Editing a nanobody against a bacterial Xcc1710-like protein

An aspartate on one of the target's helices stood out in the starting model: a loop of the nanobody hydrogen-bonded to it through both backbone and side chain. The target was an Xcc1710-like domain-containing protein from bacteria. All structures and outcomes here were predictions, with no binding measurements behind them.

Target sequence: MKFSVVDQSNGYTIQGYTDNSVTVNGTVFSKSLVVMAERVIPDWRPDSFQALQETDFAAFVDLRPDLVVLGTGQQQRFPDPQLYRALIEAGIGIEVMTTPAACRTYNILTSEGRRVISALLFS

Starting nanobody: QVKLQESGGGLVQPGESLTLSCAVSVRLFSDYVMGWYRQAPGKQREMVASITGGGTAIYLDSVKGRFTVSRDNTKNTVKLQMNSLKPEDTAIYYCNAYRVFSSTGNNYWGQGTQVTVSS

This is the structural model for those sequences.
């Protein structure tokens, strides 16, 4: 009797994106979200770049990621560094880029076994 | 189901201290970022202090050095120690619980407690 073990990826990957949405493991999300290998958070508090608050970044410290990737929509926008000072103080890196670039970066780094939080905005 | 109950507000003189407390009825309290927000008449609600489940605290610049947030994850409480109170600190203070890592988007508010610093 022979059984095949199929290695099913349970990690979340970003399969596609548009100007205002991403597709994660077959589900389309069009509002701000957080994607990690082990979960998707479709109810990330900031609805826009201007709504970002220091507490939004501080919450990621408890997860102890190797890196936070912030996708700022269709244009790269840099938050005030004071907003993510909790990450810096914890020794956690942050990379800021467009949301399409964040999606690609997340997939690559996650496939390399890095613990990456992808925090994605659309507006 | 989720209830946040603030206490400790009141009327004080400038320079005095108050301690606000918030009792939170949730499972997995340590998953929540707890916060104190305030709203003065005619102003937007603003974050005063917040604290993550792991103890990372963040403060509004104007209250740094005067206010201290703390939490007790065994008692499901969060406290705000407010020292050197000024008339500008007069507001309704709200306890907030935000569970960042829930698929359902859990963001809960208390009813608020009034803090009045007489001029």
């Amino acid at each position: 009797m022979k059984f095949s073990v199929v290695d099913q990826s349970n990690g979340y990957t970003i399969q596609g994106y548009t100007d205002n949405s991403v597709t994660v493991n077959g589900t389309v999300f069009s509002k701000s979200l957080v994607v990690m290998a082990e979960r998707v958070i479709p109810d990330w508090r900031p609805d826009s770049f201007q709504a970002l608050q220091e507490t939004d970044f501080a919450a990621f410290v408890d997860l102890r990621p190797d890196l936070v990737v912030l996708g700022t929509g269709q244009q790269q926008r840099f938050p005030d560094p004071q907003l993510y000072r909790a990450l810096i103080e914890a020794g956690i890196g942050i990379e800021v880029m467009t949301t399409p670039a964040a999606c690609r970066t997340y997939n690559i780094l996650t496939s390399e076994g890095r613990r990456v939080i992808s925090a994605l905005l659309f507006s | 189901q989720v209830k946040l109950q603030e206490s400790g507000g009141g009327l004080v003189q400038p320079g005095e201290s108050l301690t606000l407390s918030c009792a939170v009825s949730v499972r997995l309290f340590s998953d929540y970022v707890m916060g104190w927000y305030r709203q003065a008449p005619g102003k937007q609600r603003e974050m005063v202090a917040s604290i993550t489940g792991g103890g990372t605290a963040i403060y509004l610049d104007s209250v740094k050095g005067r206010f201290t947030v703390s939490r007790d994850n065994t008692k499901n409480t969060v406290k705000l120690q407010m020292n050197s109170l000024k008339p500008e600190d007069t507001a309704i203070y709200y306890c907030n619980a935000y569970r960042v890592f829930s698929s359902t988007g859990n963001n809960y508010w208390g009813q608020g407690t009034q803090v009045t610093v007489s001029s």

Residues were numbered sequentially along each chain, without an antibody scheme. The aspartate was target D62, and its partners were T52, G53 and G54 in CDR2, the binder's second recognition loop. Binder T52 also rested on target A58, and binder I58 on target E54 and A58. In CDR3, Y98 lay against target R45, V100 against target A59, and F101 against target R39, I41, A59, F60 and L63, with a backbone hydrogen bond to R39. Framework K64 sat near the likewise positive target R85. Every edit below was made in the binder.

1. The mutant T56S/S102V, spanning CDR2 and CDR3, was a far poorer predicted binder than the starting design. T56 had grazed target A58, V61 and A86, while S102 had brushed target I41 and D43. The edits removed a methyl group near nonpolar residues and placed a nonpolar side chain near a carboxylate. Either might have hurt, but the mutant could not be placed reliably on the target, and the starting design was retained.

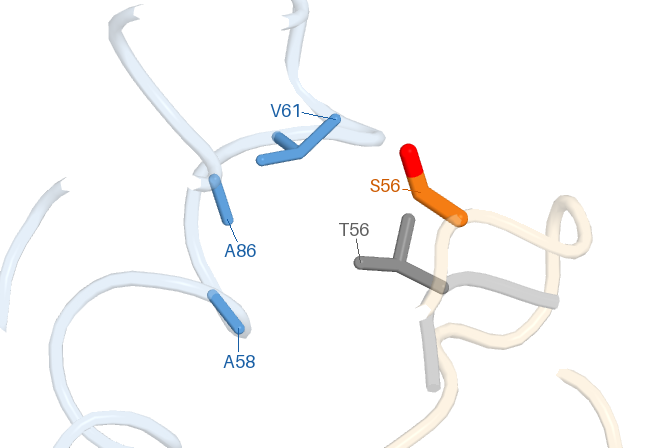
T56S is shown with the old side chain in gray, the new one in orange, and target A58, V61 and A86 in blue. The close-ups each come from a single predicted structure, whose polar contacts are dashed; the text follows the consensus of the predictions, so the two can differ.

2. D31E/T104S, in CDR1 and CDR3, was superior to the starting design by the score. Position 31 made no consistent contact with either acidic side chain. Position 104 went from no regular contact to a light touch on target D43. So small a difference did not explain the gain, and neither edit could be credited alone. Both were carried forward in the best design so far.

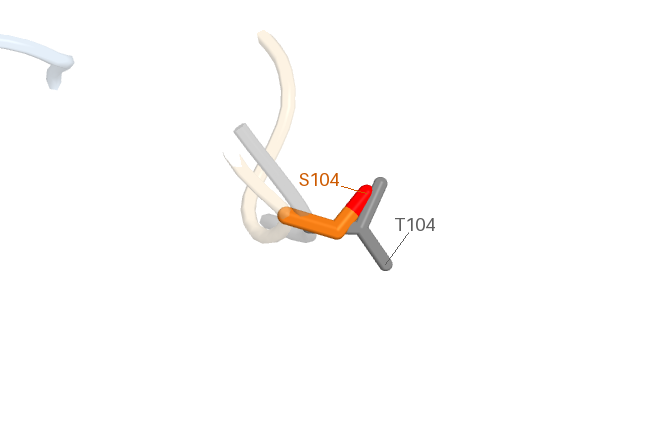
T104S is shown with the old binder laid onto the new pose and no target residue close enough to draw.

3. Combining G54D in CDR2 with V100I in CDR3 gave a much poorer predicted binder than the best design so far. The backbone of G54 had bonded to target D62, and V100 had rested on target A59; the mutant had no dependable pose. An aspartate could have repelled D62, or the larger isoleucine could have crowded the helix. Neither edit was kept.

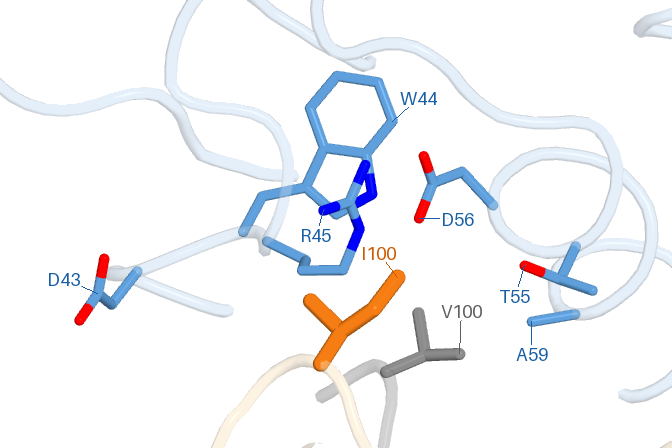
V100I is laid onto the earlier design's pose, among target D43, W44, R45, T55, D56 and A59.

4. G54R alone was far inferior by the score and was dropped. Arginine might seem a natural partner for target D62, but the existing hydrogen bond came from the glycine's backbone, and no convincing complex emerged after the edit. Glycine permits turns and close approaches that other residues resist, so the loop's shape probably mattered more than complementary charge.

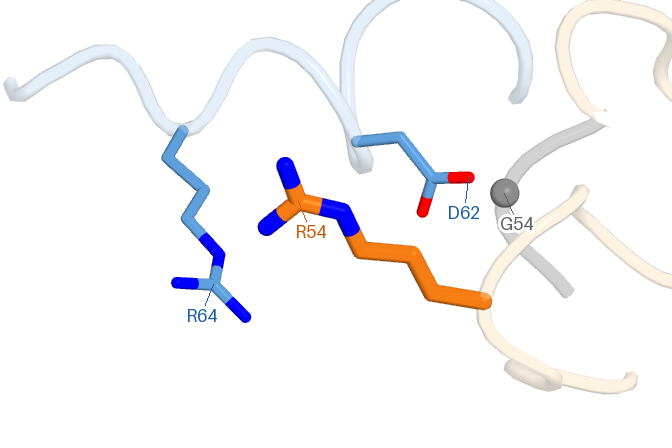
G54R is shown with target D62 and R64.

5. With I58Y in CDR2, the nanobody became a far poorer predicted binder. The isoleucine had fitted against target E54 and A58, whereas the tyrosine mutant's placement was uncertain. A long, rigid aromatic side chain may not have suited a spot occupied by a compact aliphatic one. Isoleucine stayed.

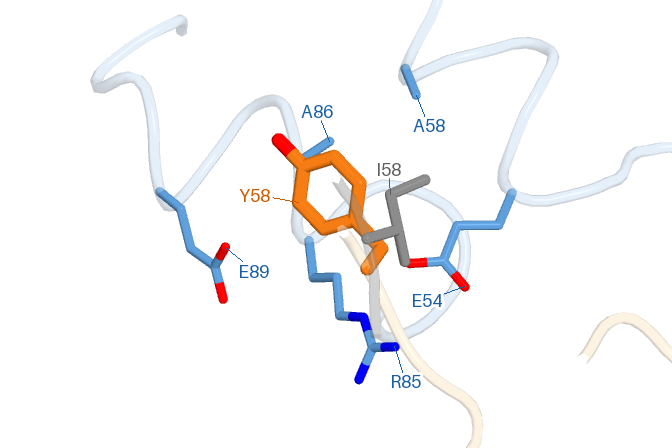
I58Y is shown with target E54, A58, R85, A86 and E89.

6. G53A/G54R, at neighboring CDR2 positions, proved greatly inferior by the score and was discarded. In the best design so far, G53 lightly touched target D62 and G54 bonded to it through the backbone. The mutant yielded no trustworthy pose. Because G54R had already been very damaging alone, this result said little about the alanine.

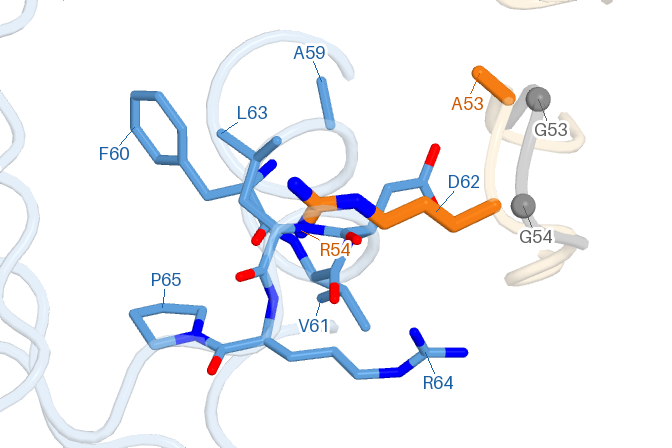
G53A/G54R is laid onto the earlier design's pose, beside the target stretch from A59 to P65.

7. G55H, one step further along CDR2, left the score about level. The glycine had only skimmed target D62, and the histidine made no lasting contact. This position apparently had room for a ring but offered it no partner. The edit was not adopted.

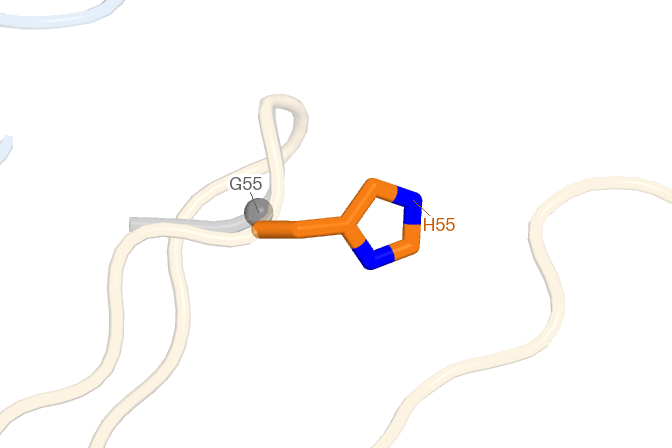
G55H is shown with no target residue near enough to draw.

8. The CDR1 mutant V33D was a much poorer predicted binder. Valine had nestled against target T55, and with aspartate there was no reliable docking arrangement. Covering a carboxylate strips away its water, a cost that this nonpolar contact probably could not repay. Valine was retained.

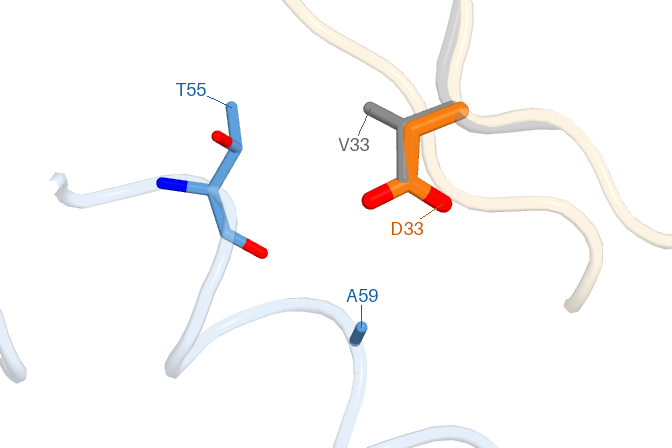
V33D is laid onto the earlier design's pose, next to target T55 and A59.

9. G55K made no appreciable difference to predicted binding. Like the glycine before it, the lysine only brushed target D62, forming no salt bridge. Simply placing a positive residue near that aspartate did not appear to be enough, and the best design so far stood.

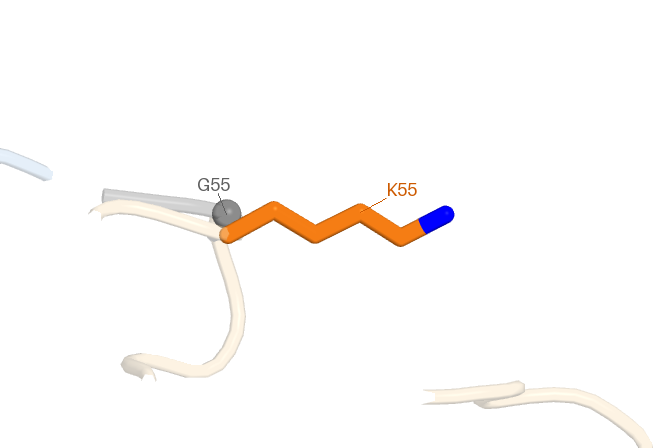
G55K is shown without target residues, none being close enough to draw.

10. By the score, T52S/Y98N, in CDR2 and CDR3, roughly matched the best design so far. Serine preserved the hydroxyl and the hydrogen bond to target D62, but lost threonine's packing against target A58. Tyrosine had leaned on target R45 and T55, while the shorter asparagine scarcely reached R45. This suggested that neither the methyl group nor the ring was essential, although opposing effects could have cancelled. The pair was left behind.

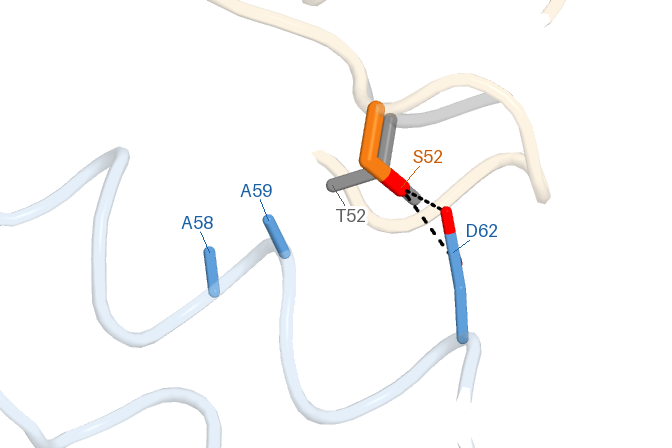
T52S is shown with target A58, A59 and D62.

11. G53Q in CDR2 was far inferior by the score and was not kept. The glycine had made only a glancing contact with target D62, yet replacing it left the complex without a credible pose. Its value probably lay in its small size or backbone freedom, right beside the bonding G54.

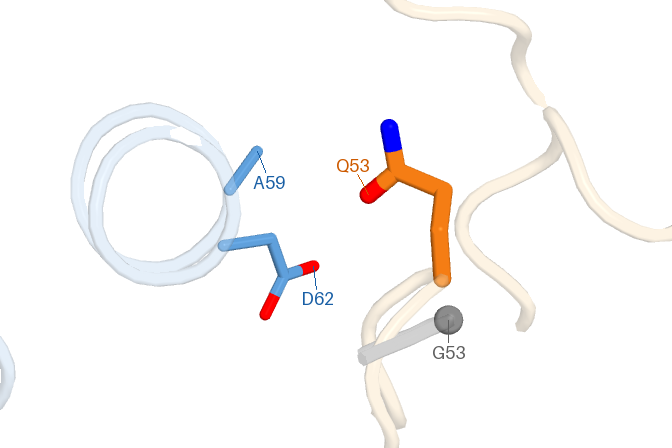
G53Q is shown with target A59 and D62.

12. In CDR3, S102K produced a far poorer predicted binder. Serine had just reached target D43, and although lysine offered the opposite charge to that aspartate, the mutant could not be positioned with confidence. The faint original contact did not account for so large a loss. Serine remained.

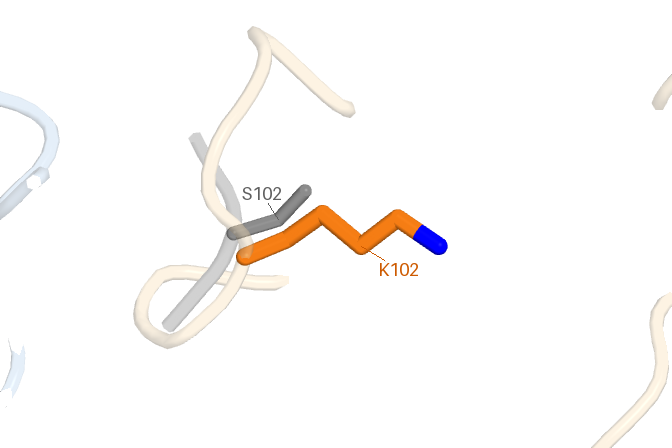
S102K is shown with no target residue within drawing distance.

13. G55S/F101E, in CDR2 and CDR3, came out about even by the score. Position 55 lost its slight touch on target D62. F101 had covered the hydrophobic patch of target I41, A59, F60 and L63; glutamate instead formed a salt bridge with target R39, and the pose shifted. Binder V33 moved from target T55 to A58 and A59, binder I58 traded target A58 for A86, and binder T52 lost its bond to target D62. The new contacts may have offset the lost ones, but the mutant was not carried forward.

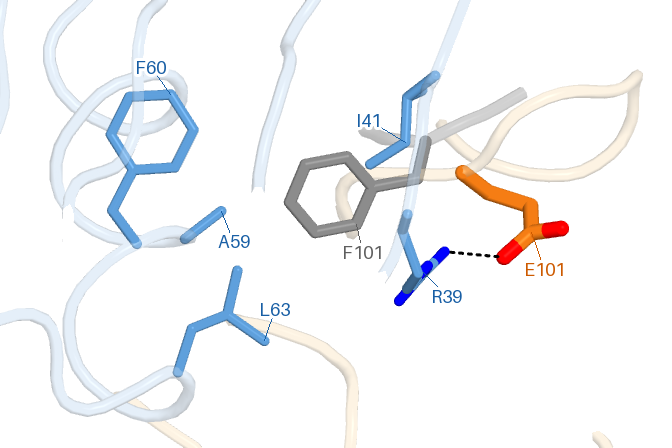
F101E is shown with target R39, I41, A59, F60 and L63.

14. Y59L, at the end of CDR2, was inferior by the score and was set aside. Tyrosine and leucine each made only marginal contact with target R85, so the contacts left the decline unexplained.

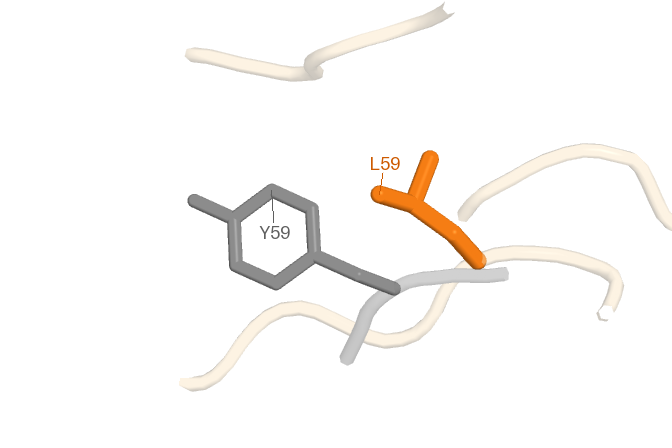
Y59L is shown with no target residue close enough to include.

15. A57T/S103P, in CDR2 and CDR3, was a better predicted binder. Position 57 had no persistent target contact before or after, and proline lay against target D43 as serine had. Proline restricts the backbone and may have steadied CDR3 in a suitable shape, but the two edits were not tested separately. Both joined the best design so far.

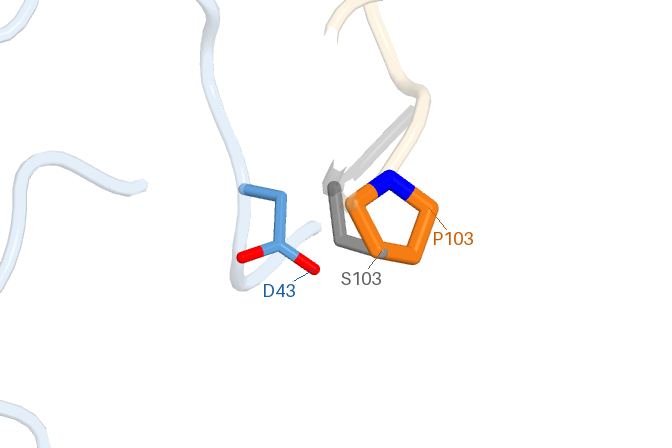
S103P is shown with target D43.

16. G54R, tried on this updated design, was again far inferior by the score. Where glycine had supplied its backbone bond to target D62, arginine left no well-defined complex. The intervening edits had apparently not eased the constraint on this turn, and glycine was kept.

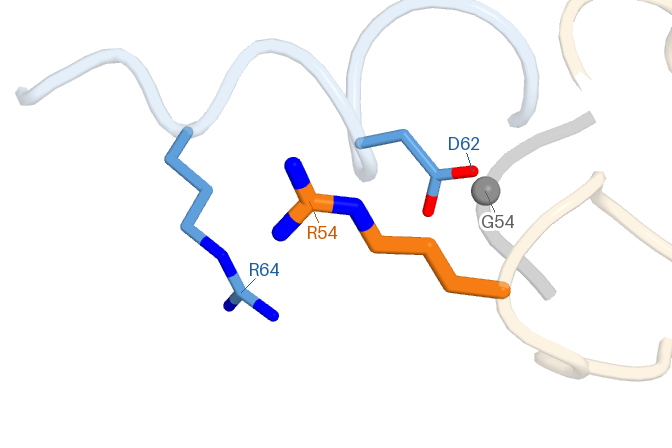
G54R is shown beside target D62 and R64.

17. The CDR3 edit Y98Q gave a far better predicted binder. Glutamine maintained the packing against target R45 that tyrosine had provided and added a hydrogen bond to target T55. Its amide can both donate and accept such bonds, which suits a threonine hydroxyl. Reach probably mattered too: asparagine, one methylene shorter, had made no such bond in mutant 10, albeit in a different background. Y98Q was carried forward.

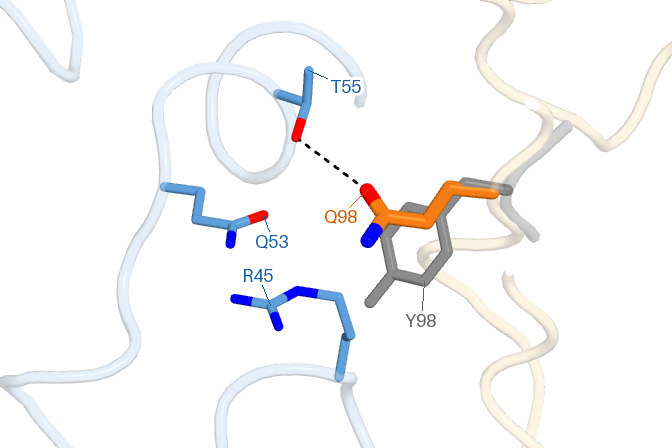
Y98Q is shown with target R45, Q53 and T55.

18. S102E/P103V, both in CDR3, was about as good a predicted binder as the best design so far. Glutamate grazed target D43 just as serine had, while valine touched it more lightly than proline. Proline therefore did not seem indispensable. Simple charge pairing with D43 could not explain why position 102 accepted glutamate here but had not accepted lysine. Neither edit was adopted.

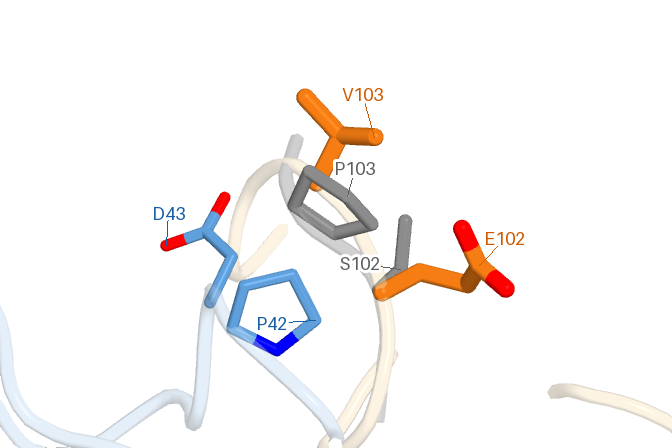
S102E/P103V is shown with target P42 and D43.

The overall best was mutant 17, carrying D31E/A57T/Y98Q/S103P/T104S. It was a far better predicted binder than the starting nanobody, and its interface was modelled with confidence.

Final nanobody: QVKLQESGGGLVQPGESLTLSCAVSVRLFSEYVMGWYRQAPGKQREMVASITGGGTTIYLDSVKGRFTVSRDNTKNTVKLQMNSLKPEDTAIYYCNAQRVFSPSGNNYWGQGTQVTVSS

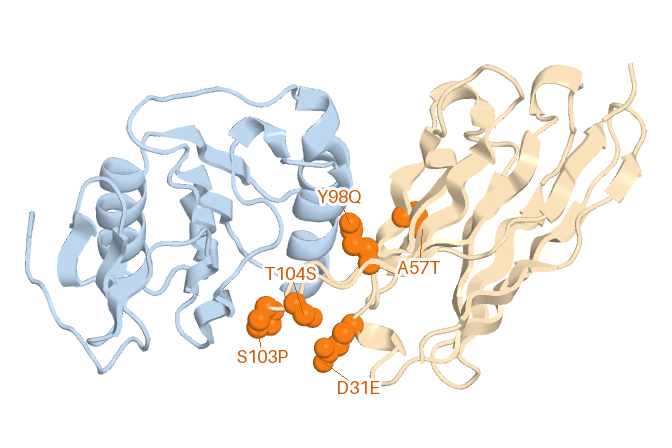
The whole final complex is shown with the target in pale blue, the binder in pale orange, and side chains that differ from the start as orange spheres.

The predictions favored a compact CDR2 turn around target D62. In the final model, binder T52, T56 and the backbone of G54 hydrogen-bonded to that aspartate, while the threonines also rested on target A58 and V61, respectively. Small hydroxyl-bearing side chains suited position 52, glycine was preferred at 53 and 54, and position 55 was permissive. Compact aliphatic residues lined the same target helix: binder V33 on target T55, binder I58 on target E54 and T55, and binder V100 on target D56 and A59. Target R85 bonded to the backbone of binder Y59 and formed a salt bridge with binder D61, although the like charge of binder K64 remained nearby, untested.

In CDR3, the predictions most clearly favored glutamine at 98, able to lie along target R45 and bond to target T55. Binder F101 covered target I41, W44, A59, F60 and L63, though a mutant with glutamate there fared comparably in a shifted pose. Binder P103 sat against target D43, with its benefit seen only alongside A57T. The changes to avoid, by these predictions, were replacing the glycine at binder position 53 or 54, or introducing aspartate at 33, tyrosine at 58, leucine at 59 or lysine at 102. Adding positive charge near the target's aspartates never improved predicted binding; a close fit and well-placed hydrogen bonds appeared to matter more.